The target is an AFG1/ZapE family ATPase from Pseudomonas, or possibly one domain of it.

Target sequence: YHARFKPVIELINTRMQVMEVGGDHDYRTLNRQHSHQVFTQGHYVWPATAAQRQALDLPPADAPALALEVGKRQLQARFCQGRRVAFTFNDLCEQTTAVMDYLQLCQRFDQWIIDDLPPLGECPIAVQQRFINLIDVLYDQDKHLTLLGQLPLGQSLEGHAIDLARTRSRLGQL

The binder is a 78-residue minibinder with the starting sequence: HGESPGERKEREAREEYQEYMRRAKENFFKILKKLLKEEGISSVQTEEDFEEFMKALEKANFVFIPLQNGRFLLKRVQ

Structure prediction before any mutation:
Amino acid sequence: YHARFKPVIELINTRMQVMEVGGDHDYRTLNRQHSHQVFTQGHYVWPATAAQRQALDLPPADAPALALEVGKRQLQARFCQGRRVAFTFNDLCEQTTAVMDYLQLCQRFDQWIIDDLPPLGECPIAVQQRFINLIDVLYDQDKHLTLLGQLPLGQSLEGHAIDLARTRSRLGQL
Amino acid sequence: HGESPGERKEREAREEYQEYMRRAKENFFKILKKLLKEEGISSVQTEEDFEEFMKALEKANFVFIPLQNGRFLLKRVQ
Repeated sequence: YHARFKPVIELINTRMQVMEVGGDHDYRTLNRQHSHQVFTQGHYVWPATAAQRQALDLPPADAPALALEVGKRQLQARFCQGRRVAFTFNDLCEQTTAVMDYLQLCQRFDQWIIDDLPPLGECPIAVQQRFINLIDVLYDQDKHLTLLGQLPLGQSLEGHAIDLARTRSRLGQL
Repeated sequence: HGESPGERKEREAREEYQEYMRRAKENFFKILKKLLKEEGISSVQTEEDFEEFMKALEKANFVFIPLQNGRFLLKRVQ
């Protein structure tokens, strides 16, 4: 790289790392102006390239599943490290999960990754409703969300489920 | 002749990603200029300087991720 930019690159290493979302979150700043400040620090990332995943410290796309106990059911997660958790869309929405399951998971985890967002309009209505419920819970509980997909968010959120307009509005804040 | 519906969707996705990138870079440049002025650094002032700097960032193993609404992430990977 060009030597004349070396001081700029070093400055970015110092200053911009503090400004990045993943490691910089401080719960003490959640009360400033908005009740949803953590949620708005989240991201929608597409098309989720290997470089993007590496930059976000995300697990590999083929990471093995882990069993999580949630009430009396078992869900699969892609990794779990402290209060940071990763699921695929299928792990959370292709199961017969309920709002209570999401609420219980929110007691344990603050930083959420949801991978493999599909085009919602291609999913059964029940699956779309579970995703809507999931986003409602994450928004209401003010969780950090990194959502990944292969398509622009608007295309992925096309669908006919009731209340999808609210979900589009909330995910548009990412 | 003509663009198929599938080809149109692919073109629209590329154009949307390019617009994400354009807005994100515009905002990064504004932030960078303010920061460099505060630090007394003058090496990135013009759009040409900025484009050269973005290439140098990539060679230094930074990944620039455009986000919605002109937001971005910039992270070093190694």

The site on the target includes a helical face bearing Phe5, Val8, Ile9, Leu11 and Ile12, flanked by Arg4 and Arg15. It continues across the His43 strand to Trp46, Pro47 and a helix around Ala55, and takes in Pro152 and the C-terminus.

All structures and outcomes here come from computation, and no affinity has been measured. Each design carries substitutions in the binder and is compared with the template, the best design up to that point.

## Design 1

Glu38 to Asn, Leu57 to Phe and Leu67 to Val sharply decrease predicted affinity. Position 38 has no stable contact either way. Phe57 reaches target Ile12, but binder Phe62 and Leu74 lose that residue, suggesting crowding. The shorter Val67 only grazes target His43, where leucine was well seated. The starting design remains the template.

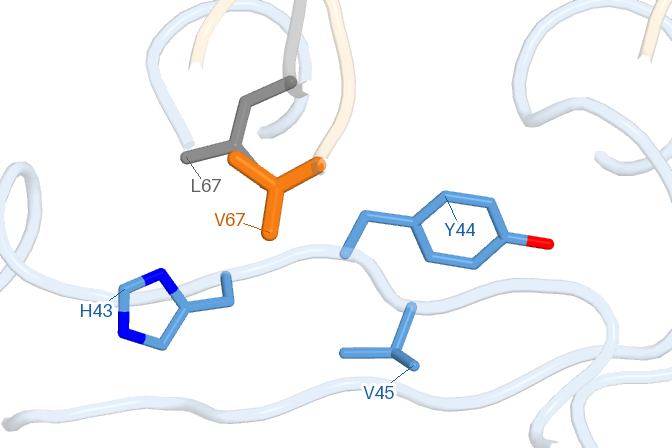
Leu67 to Val near target His43, Tyr44 and Val45, with the old side chain gray, the new one orange and target residues blue. Here and below, any dashes link polar atoms that lie close in one sampled model; only those that persist from model to model count as bonds in the text.

## Design 2

With Glu16 to Ser, Leu32 to Trp and Arg71 to Ile, the design underperforms badly in silico. No reliable complex emerges, so only the old contacts offer clues. Glu16 lay against target Pro152, and Arg71 hydrogen-bonded to the backbone of target Gly42, Gln173 and Leu174, which an isoleucine side chain cannot do. Tryptophan may also be too bulky near target Val8 and Ile12.

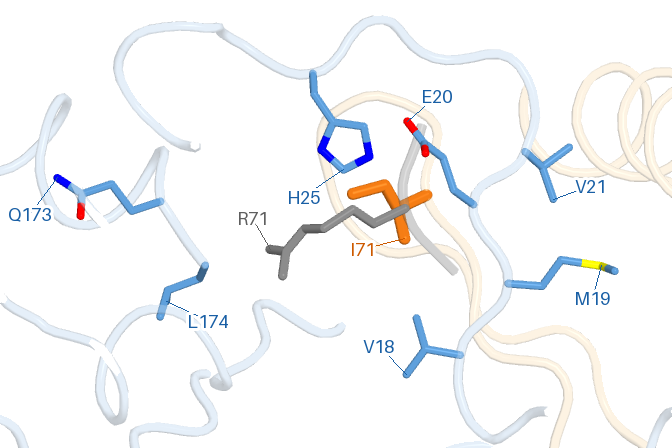
Arg71 to Ile, with target residues including Glu20, Gln173 and Leu174.

## Design 3

Ile31 to Arg, Ser43 to Leu and Val77 to Ile leave predicted affinity about level. Arg31 finds target Val21, Leu43 trades a backbone hydrogen bond to target Arg4 for contact with Val8, and Ile77 meets target Gln54 and Ala55 as valine did. Gains and losses may cancel, and the template stays.

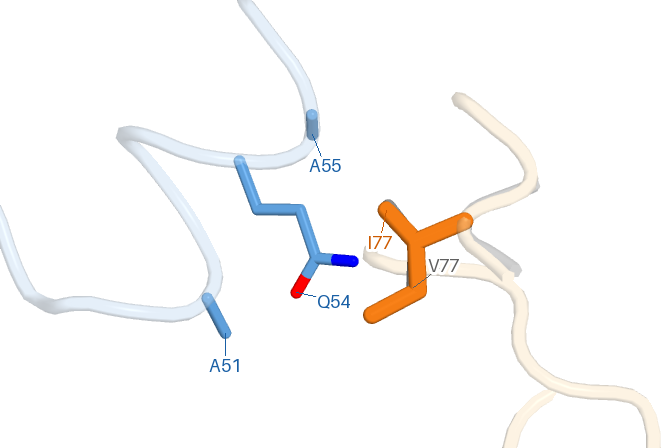
Val77 to Ile beside target Ala51, Gln54 and Ala55.

## Design 4

Gln68 to Ser, Arg76 to Gln and Gln78 to Val are expected to reduce affinity. Gln68 hydrogen-bonded to the backbone of target Leu171 and Leu174; the shorter serine reaches only Leu174, and binder Asn69 loses its bond to target Gly172. Positions 76 and 78 were marginal, so the thinner polar network is the likelier cause.

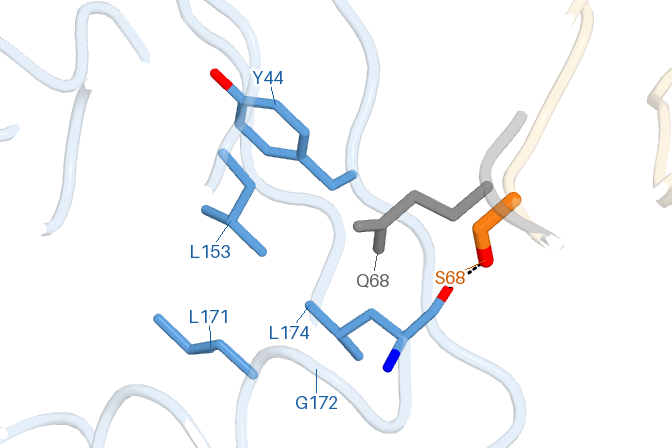
Gln68 to Ser near target Leu171, Gly172 and Leu174.

## Design 5

The modelled interaction gets weaker with Phe28 to Ala, Glu38 to Gln and Arg76 to Tyr. The ring of Phe28 covered target Ile12, which alanine cannot reach. Since positions 38 and 76 had little or no contact, lost hydrophobic burial probably matters most.

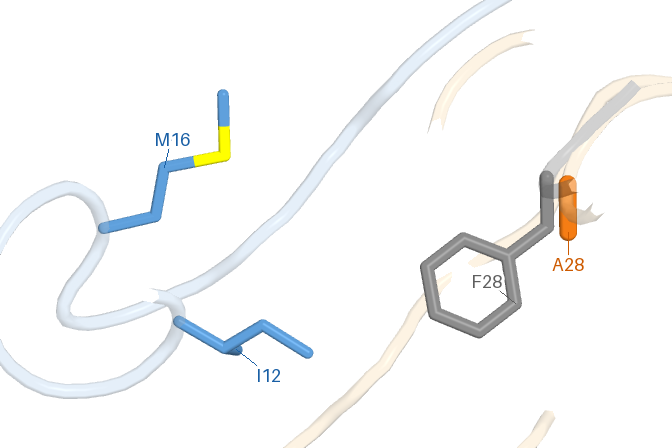
Phe28 to Ala beside target Ile12 and Met16.

## Design 6

Ala13 to His, Phe53 to Leu and Val63 to Ile increase predicted affinity. His13 keeps target Pro152 and adds a hydrogen bond to Gln155, while Ile63 extends from target Ala55 to Ala51. Leu53 holds target Phe5 and Val8 but gives up Ile9 and Ile12, and binder Leu57 now engages Ile9. The smaller residue may let the helices fit together better, though no substitution is isolated. This design becomes the template.

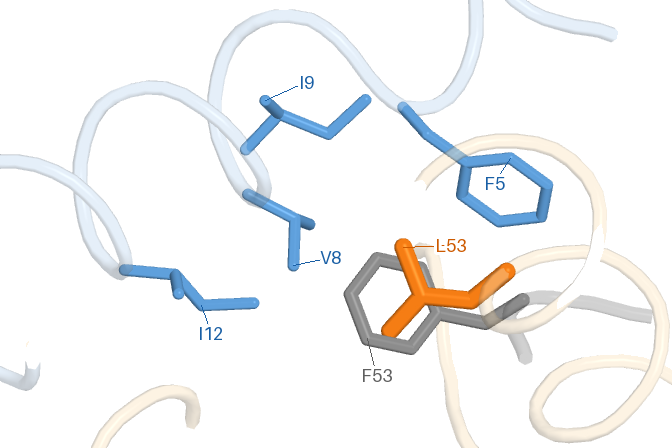
Phe53 to Leu against target Phe5, Val8, Ile9 and Ile12.

## Design 7

His13 to Ala, Ser42 to Thr and Leu53 to Phe underperform the new template in silico. Ala13 loses target Gln155, and position 42 stays off the interface. Phe53 regains target Ile12, but binder Leu57 loses both Ile9 and Ile12, as though the ring displaces its neighbor.

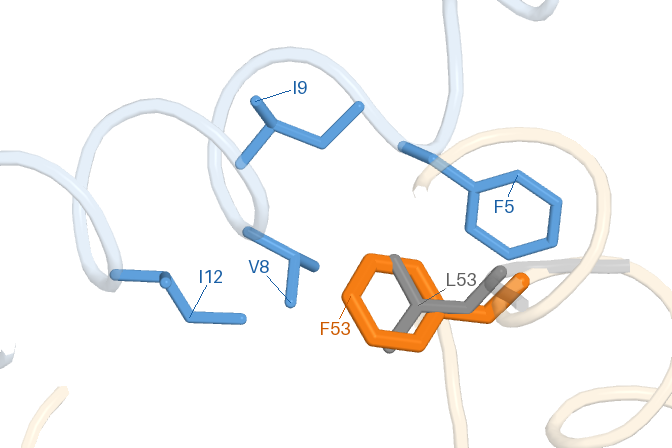
Leu53 to Phe among target Phe5, Val8, Ile9 and Ile12.

## Design 8

Phe28 to Val, Phe62 to Leu and Leu67 to Ile are expected to reduce affinity greatly. The model cannot place this binder with confidence. In the template, Phe28 covers target Met16, Phe62 spans target Ile9, Ile12 and Asn13, and Leu67 rests on target His43. All the replacements are hydrophobic, which suggests that size and shape matter too.

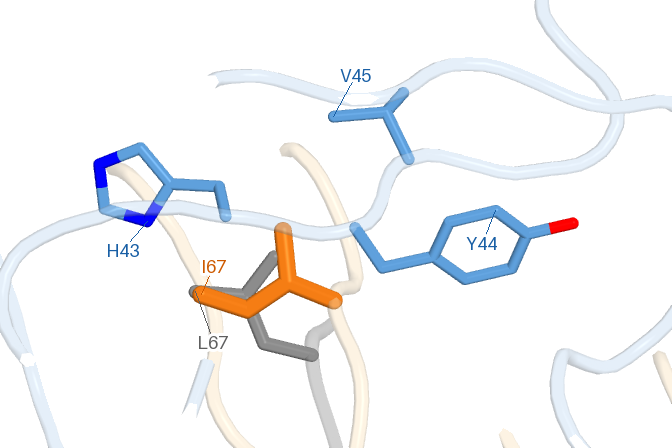
Leu67 to Ile near target His43, Tyr44 and Val45.

## Design 9

After Ala56 to Val, Leu57 to Trp and Ile65 to Val, the modelled interaction is much weaker. Val56 shifts from target Tyr1 to His2 and Phe5, and Trp57 swaps target Ile9 for Val8 while keeping Ile12. Val65 retains target Gln52 but loses Val45. As in design 1, a ring at 57 may strain the fit, with the shortened residue 65 possibly adding to the cost.

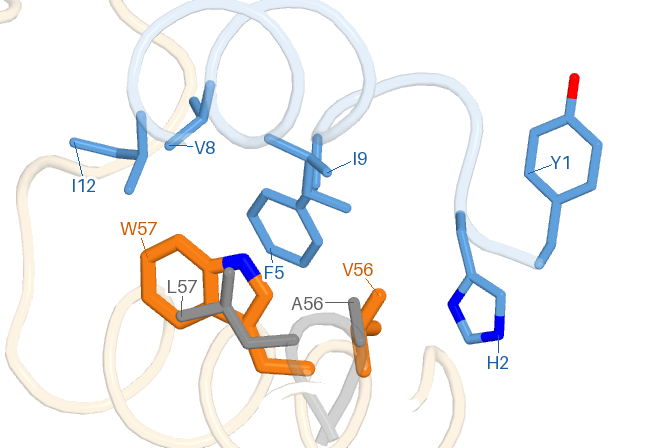
Leu57 to Trp and Ala56 to Val, with target residues including His2, Phe5, Val8 and Ile12.

## Design 10

Predicted affinity decreases with Ile31 to Val, Ser43 to Pro and Leu53 to Phe. Val31 touches target Val21, and Pro43 meets target Val8 but loses the backbone bond to Arg4. Phe53 spreads over target Ile9 and Ile12, while binder Leu57 and Leu32, respectively, lose those residues. The ring again seems to gain at its neighbors' expense.

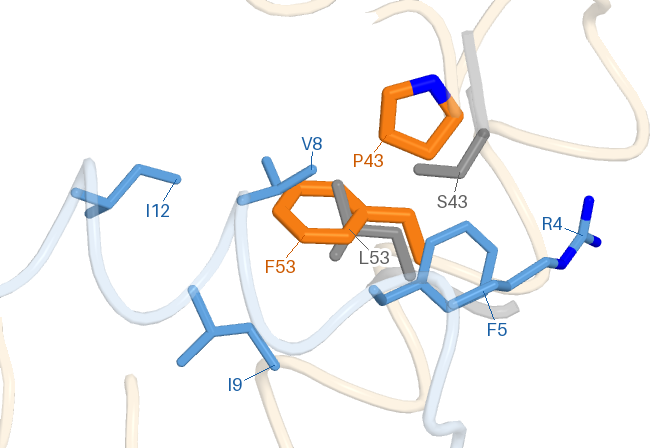
Leu53 to Phe and Ser43 to Pro by target Arg4, Phe5, Val8, Ile9 and Ile12.

## Design 11

Tyr17 to Arg, Tyr20 to Asp and Arg23 to Tyr make the modelled interaction far weaker. Arg17 keeps target Trp46 but loses Pro47 and a hydrogen bond to Gln52. Asp20 scarcely reaches Trp46, and position 23 remains uninvolved. Charged groups are probably poor cover for these nonpolar target rings.

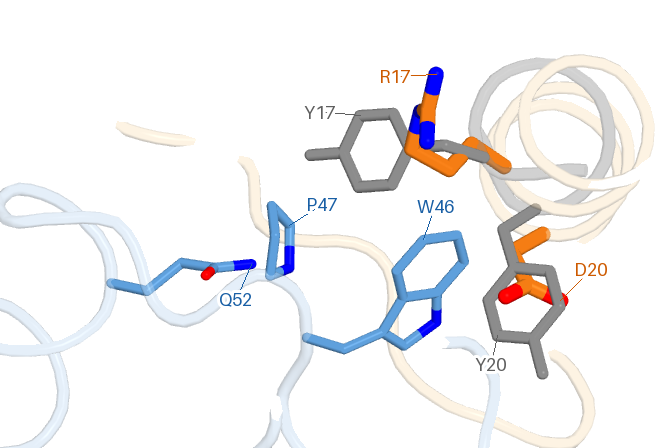
Tyr17 to Arg and Tyr20 to Asp near target Trp46, Pro47 and Gln52.

## Design 12

His13 to Ile, Tyr17 to Phe and Leu53 to Phe together underperform in silico. Ile13 exchanges target Gln155 for Trp46 and Leu151, keeping Pro152. Phe17 preserves the ring contacts but has no hydroxyl for target Gln52. With Phe53 present, binder Leu57 once more loses target Ile9, so the missing hydrogen bonds need not be the cause.

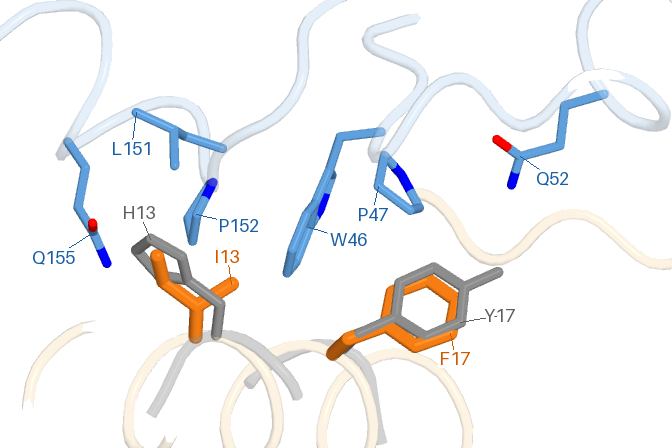
His13 to Ile and Tyr17 to Phe, with target residues including Trp46, Gln52, Pro152 and Gln155.

## Design 13

Leu32 to Gln, Ala56 to Gly and Ile63 to Glu bring a steep decrease in predicted affinity. No trustworthy binding arrangement is found. Leu32 lay against target Ile12 and Ile63 against target Ala51 and Ala55, nonpolar surfaces that offer polar replacements little. Glycine at 56, formerly an alanine touching target Tyr1, may also loosen the binder's second helix.

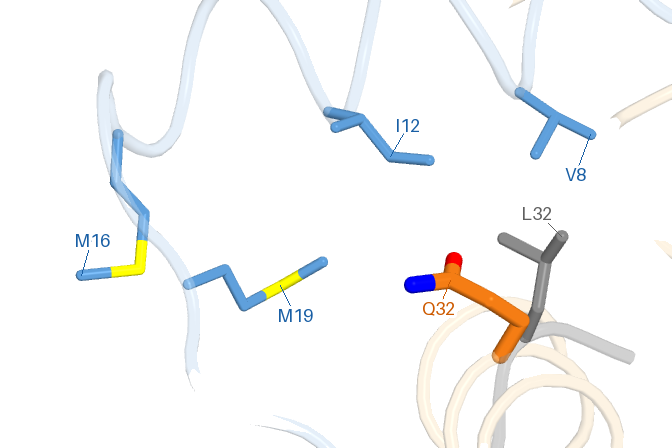
Leu32 to Gln near target Val8, Ile12, Met16 and Met19.

## Design 14

Leu35 to Ile, Phe62 to Trp and Gly70 to Gln weaken the modelled interaction. Ile35 keeps target Leu11 but trades Arg15 for Arg28, and Gln70 finds no lasting partner. Trp62 retains target Ile12 and Asn13 but loses Ile9. Farther away, binder His13 loses packing with target Pro152 and Gln155, hinting at a shifted fit.

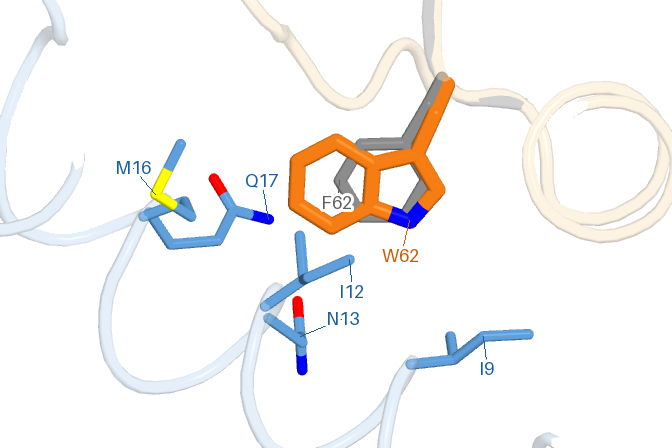
Phe62 to Trp, with target residues including Ile9, Ile12 and Asn13.

## Design 15

His13 to Ala, Tyr20 to Met and Ile63 to Val outperform the template in silico. Ala13 keeps target Pro152 but loses Gln155, while binder Lys9 gains a backbone hydrogen bond with that glutamine and a salt bridge to target Glu158. Met20 still covers target Trp46, perhaps more adaptably than tyrosine, and Val63 keeps target Ala51 and Ala55. The contacts do not settle which change helps. This is the new template, and its reversions suggest that His13 and Ile63 from design 6 are dispensable.

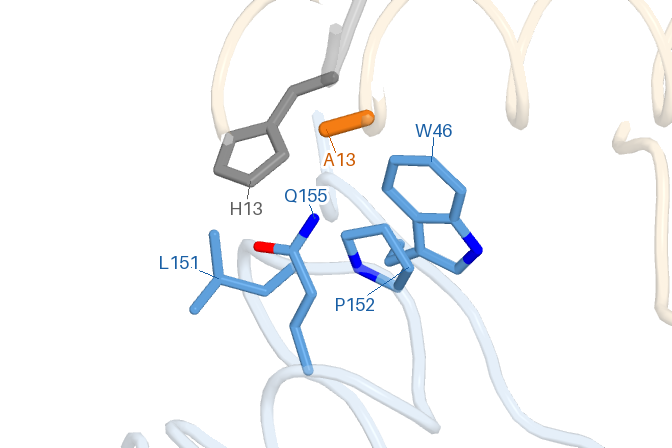
His13 to Ala near target Trp46, Leu151, Pro152 and Gln155.

## Design 16

Glu16 to Leu, Ala56 to Met and Lys59 to Tyr leave the modelled interaction essentially unchanged. Leu16 meets target Trp46 and Pro152 as glutamate did, Tyr59 keeps target His2, and Met56 firms up contact with target His2 and Phe5. Extra hydrophobic bulk here seems tolerated but unrewarded, and the template is kept.

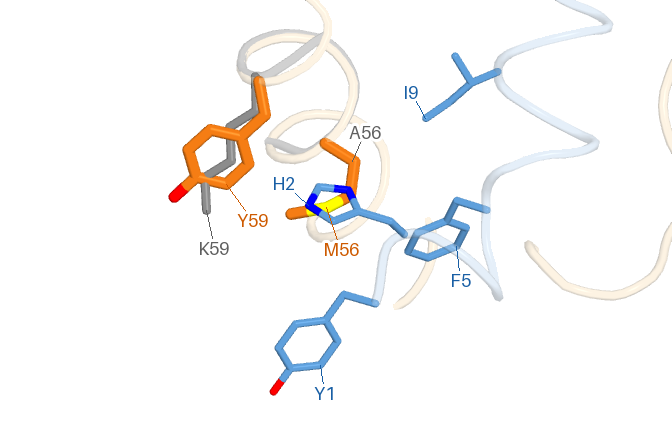
Ala56 to Met and Lys59 to Tyr beside target Tyr1, His2, Phe5 and Ile9.

## Design 17

Tyr17 to Asp, Ser43 to Leu and Lys59 to Gln are expected to reduce affinity substantially. Asp17 loses target Pro47 and puts a charge against Trp46. Leu43 exchanges the bond to target Arg4 for Pro7 and Val8, and Gln59 lets go of target His2. Because design 3 tolerated Leu43 and design 11 also suffered with a charge at 17, Asp17 is the leading suspect.

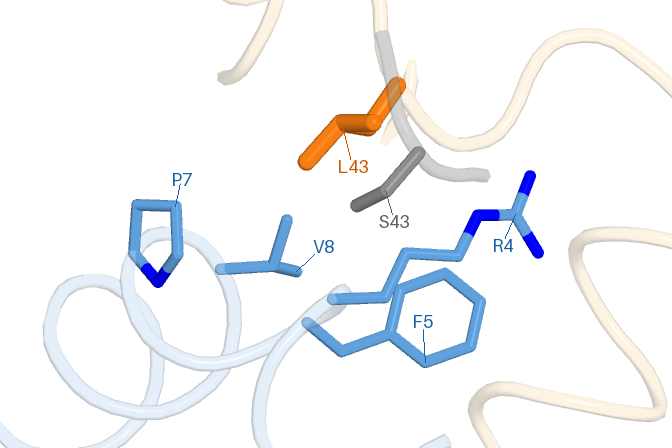
Ser43 to Leu near target Arg4, Phe5, Pro7 and Val8.

## The final design

Design 15 is the best overall, with this sequence: HGESPGERKEREAREEYQEMMRRAKENFFKILKKLLKEEGISSVQTEEDFEELMKALEKANFVFIPLQNGRFLLKRVQ

It differs from the start only by Tyr20 to Met and Phe53 to Leu, yet its predicted affinity is much higher and its interface is confidently modelled.

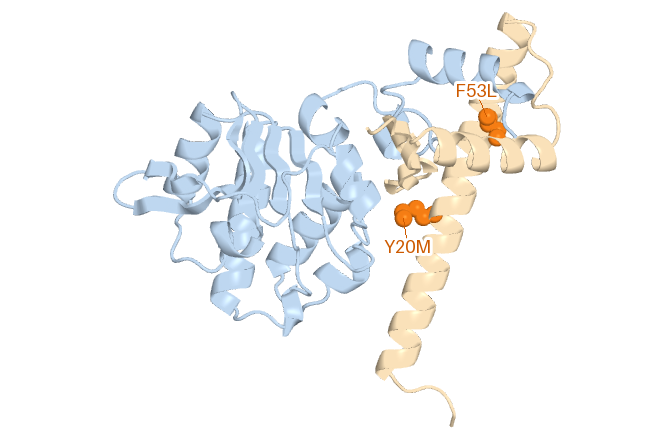
The final complex, with the target pale blue, the binder pale orange and side chains that differ from the start as orange spheres.

## What the target wants

The predictions favor closely fitted hydrophobic cover of the target helix from Phe5 to Met16: binder leucines at 32, 35, 36, 53 and 57, with phenylalanines at 28 and 62. At target Trp46 and Pro47 they favor binder Tyr17 and Met20. Along the binder's first strand, Val63, Ile65 and Leu67 supply nonpolar partners for target Ala55, Val45 and His43.

Polar contacts frame these patches. Binder Gln68, Asn69 and Arg71 hydrogen-bond to the target's C-terminal backbone. Binder Asp49 and Glu52 pair with target Arg4, and binder Glu39, Lys9 and Arg71 pair with target Arg15, Glu158 and Glu20, respectively.

Since substitutions always came in groups, the cautions for individual binder positions are inferences. The predictions argue against rings at 53 or 57, charges at 17 or 20, polar residues at 32 or 63, smaller side chains at 28, β-branching at 67, and shorter side chains at 68 or 71.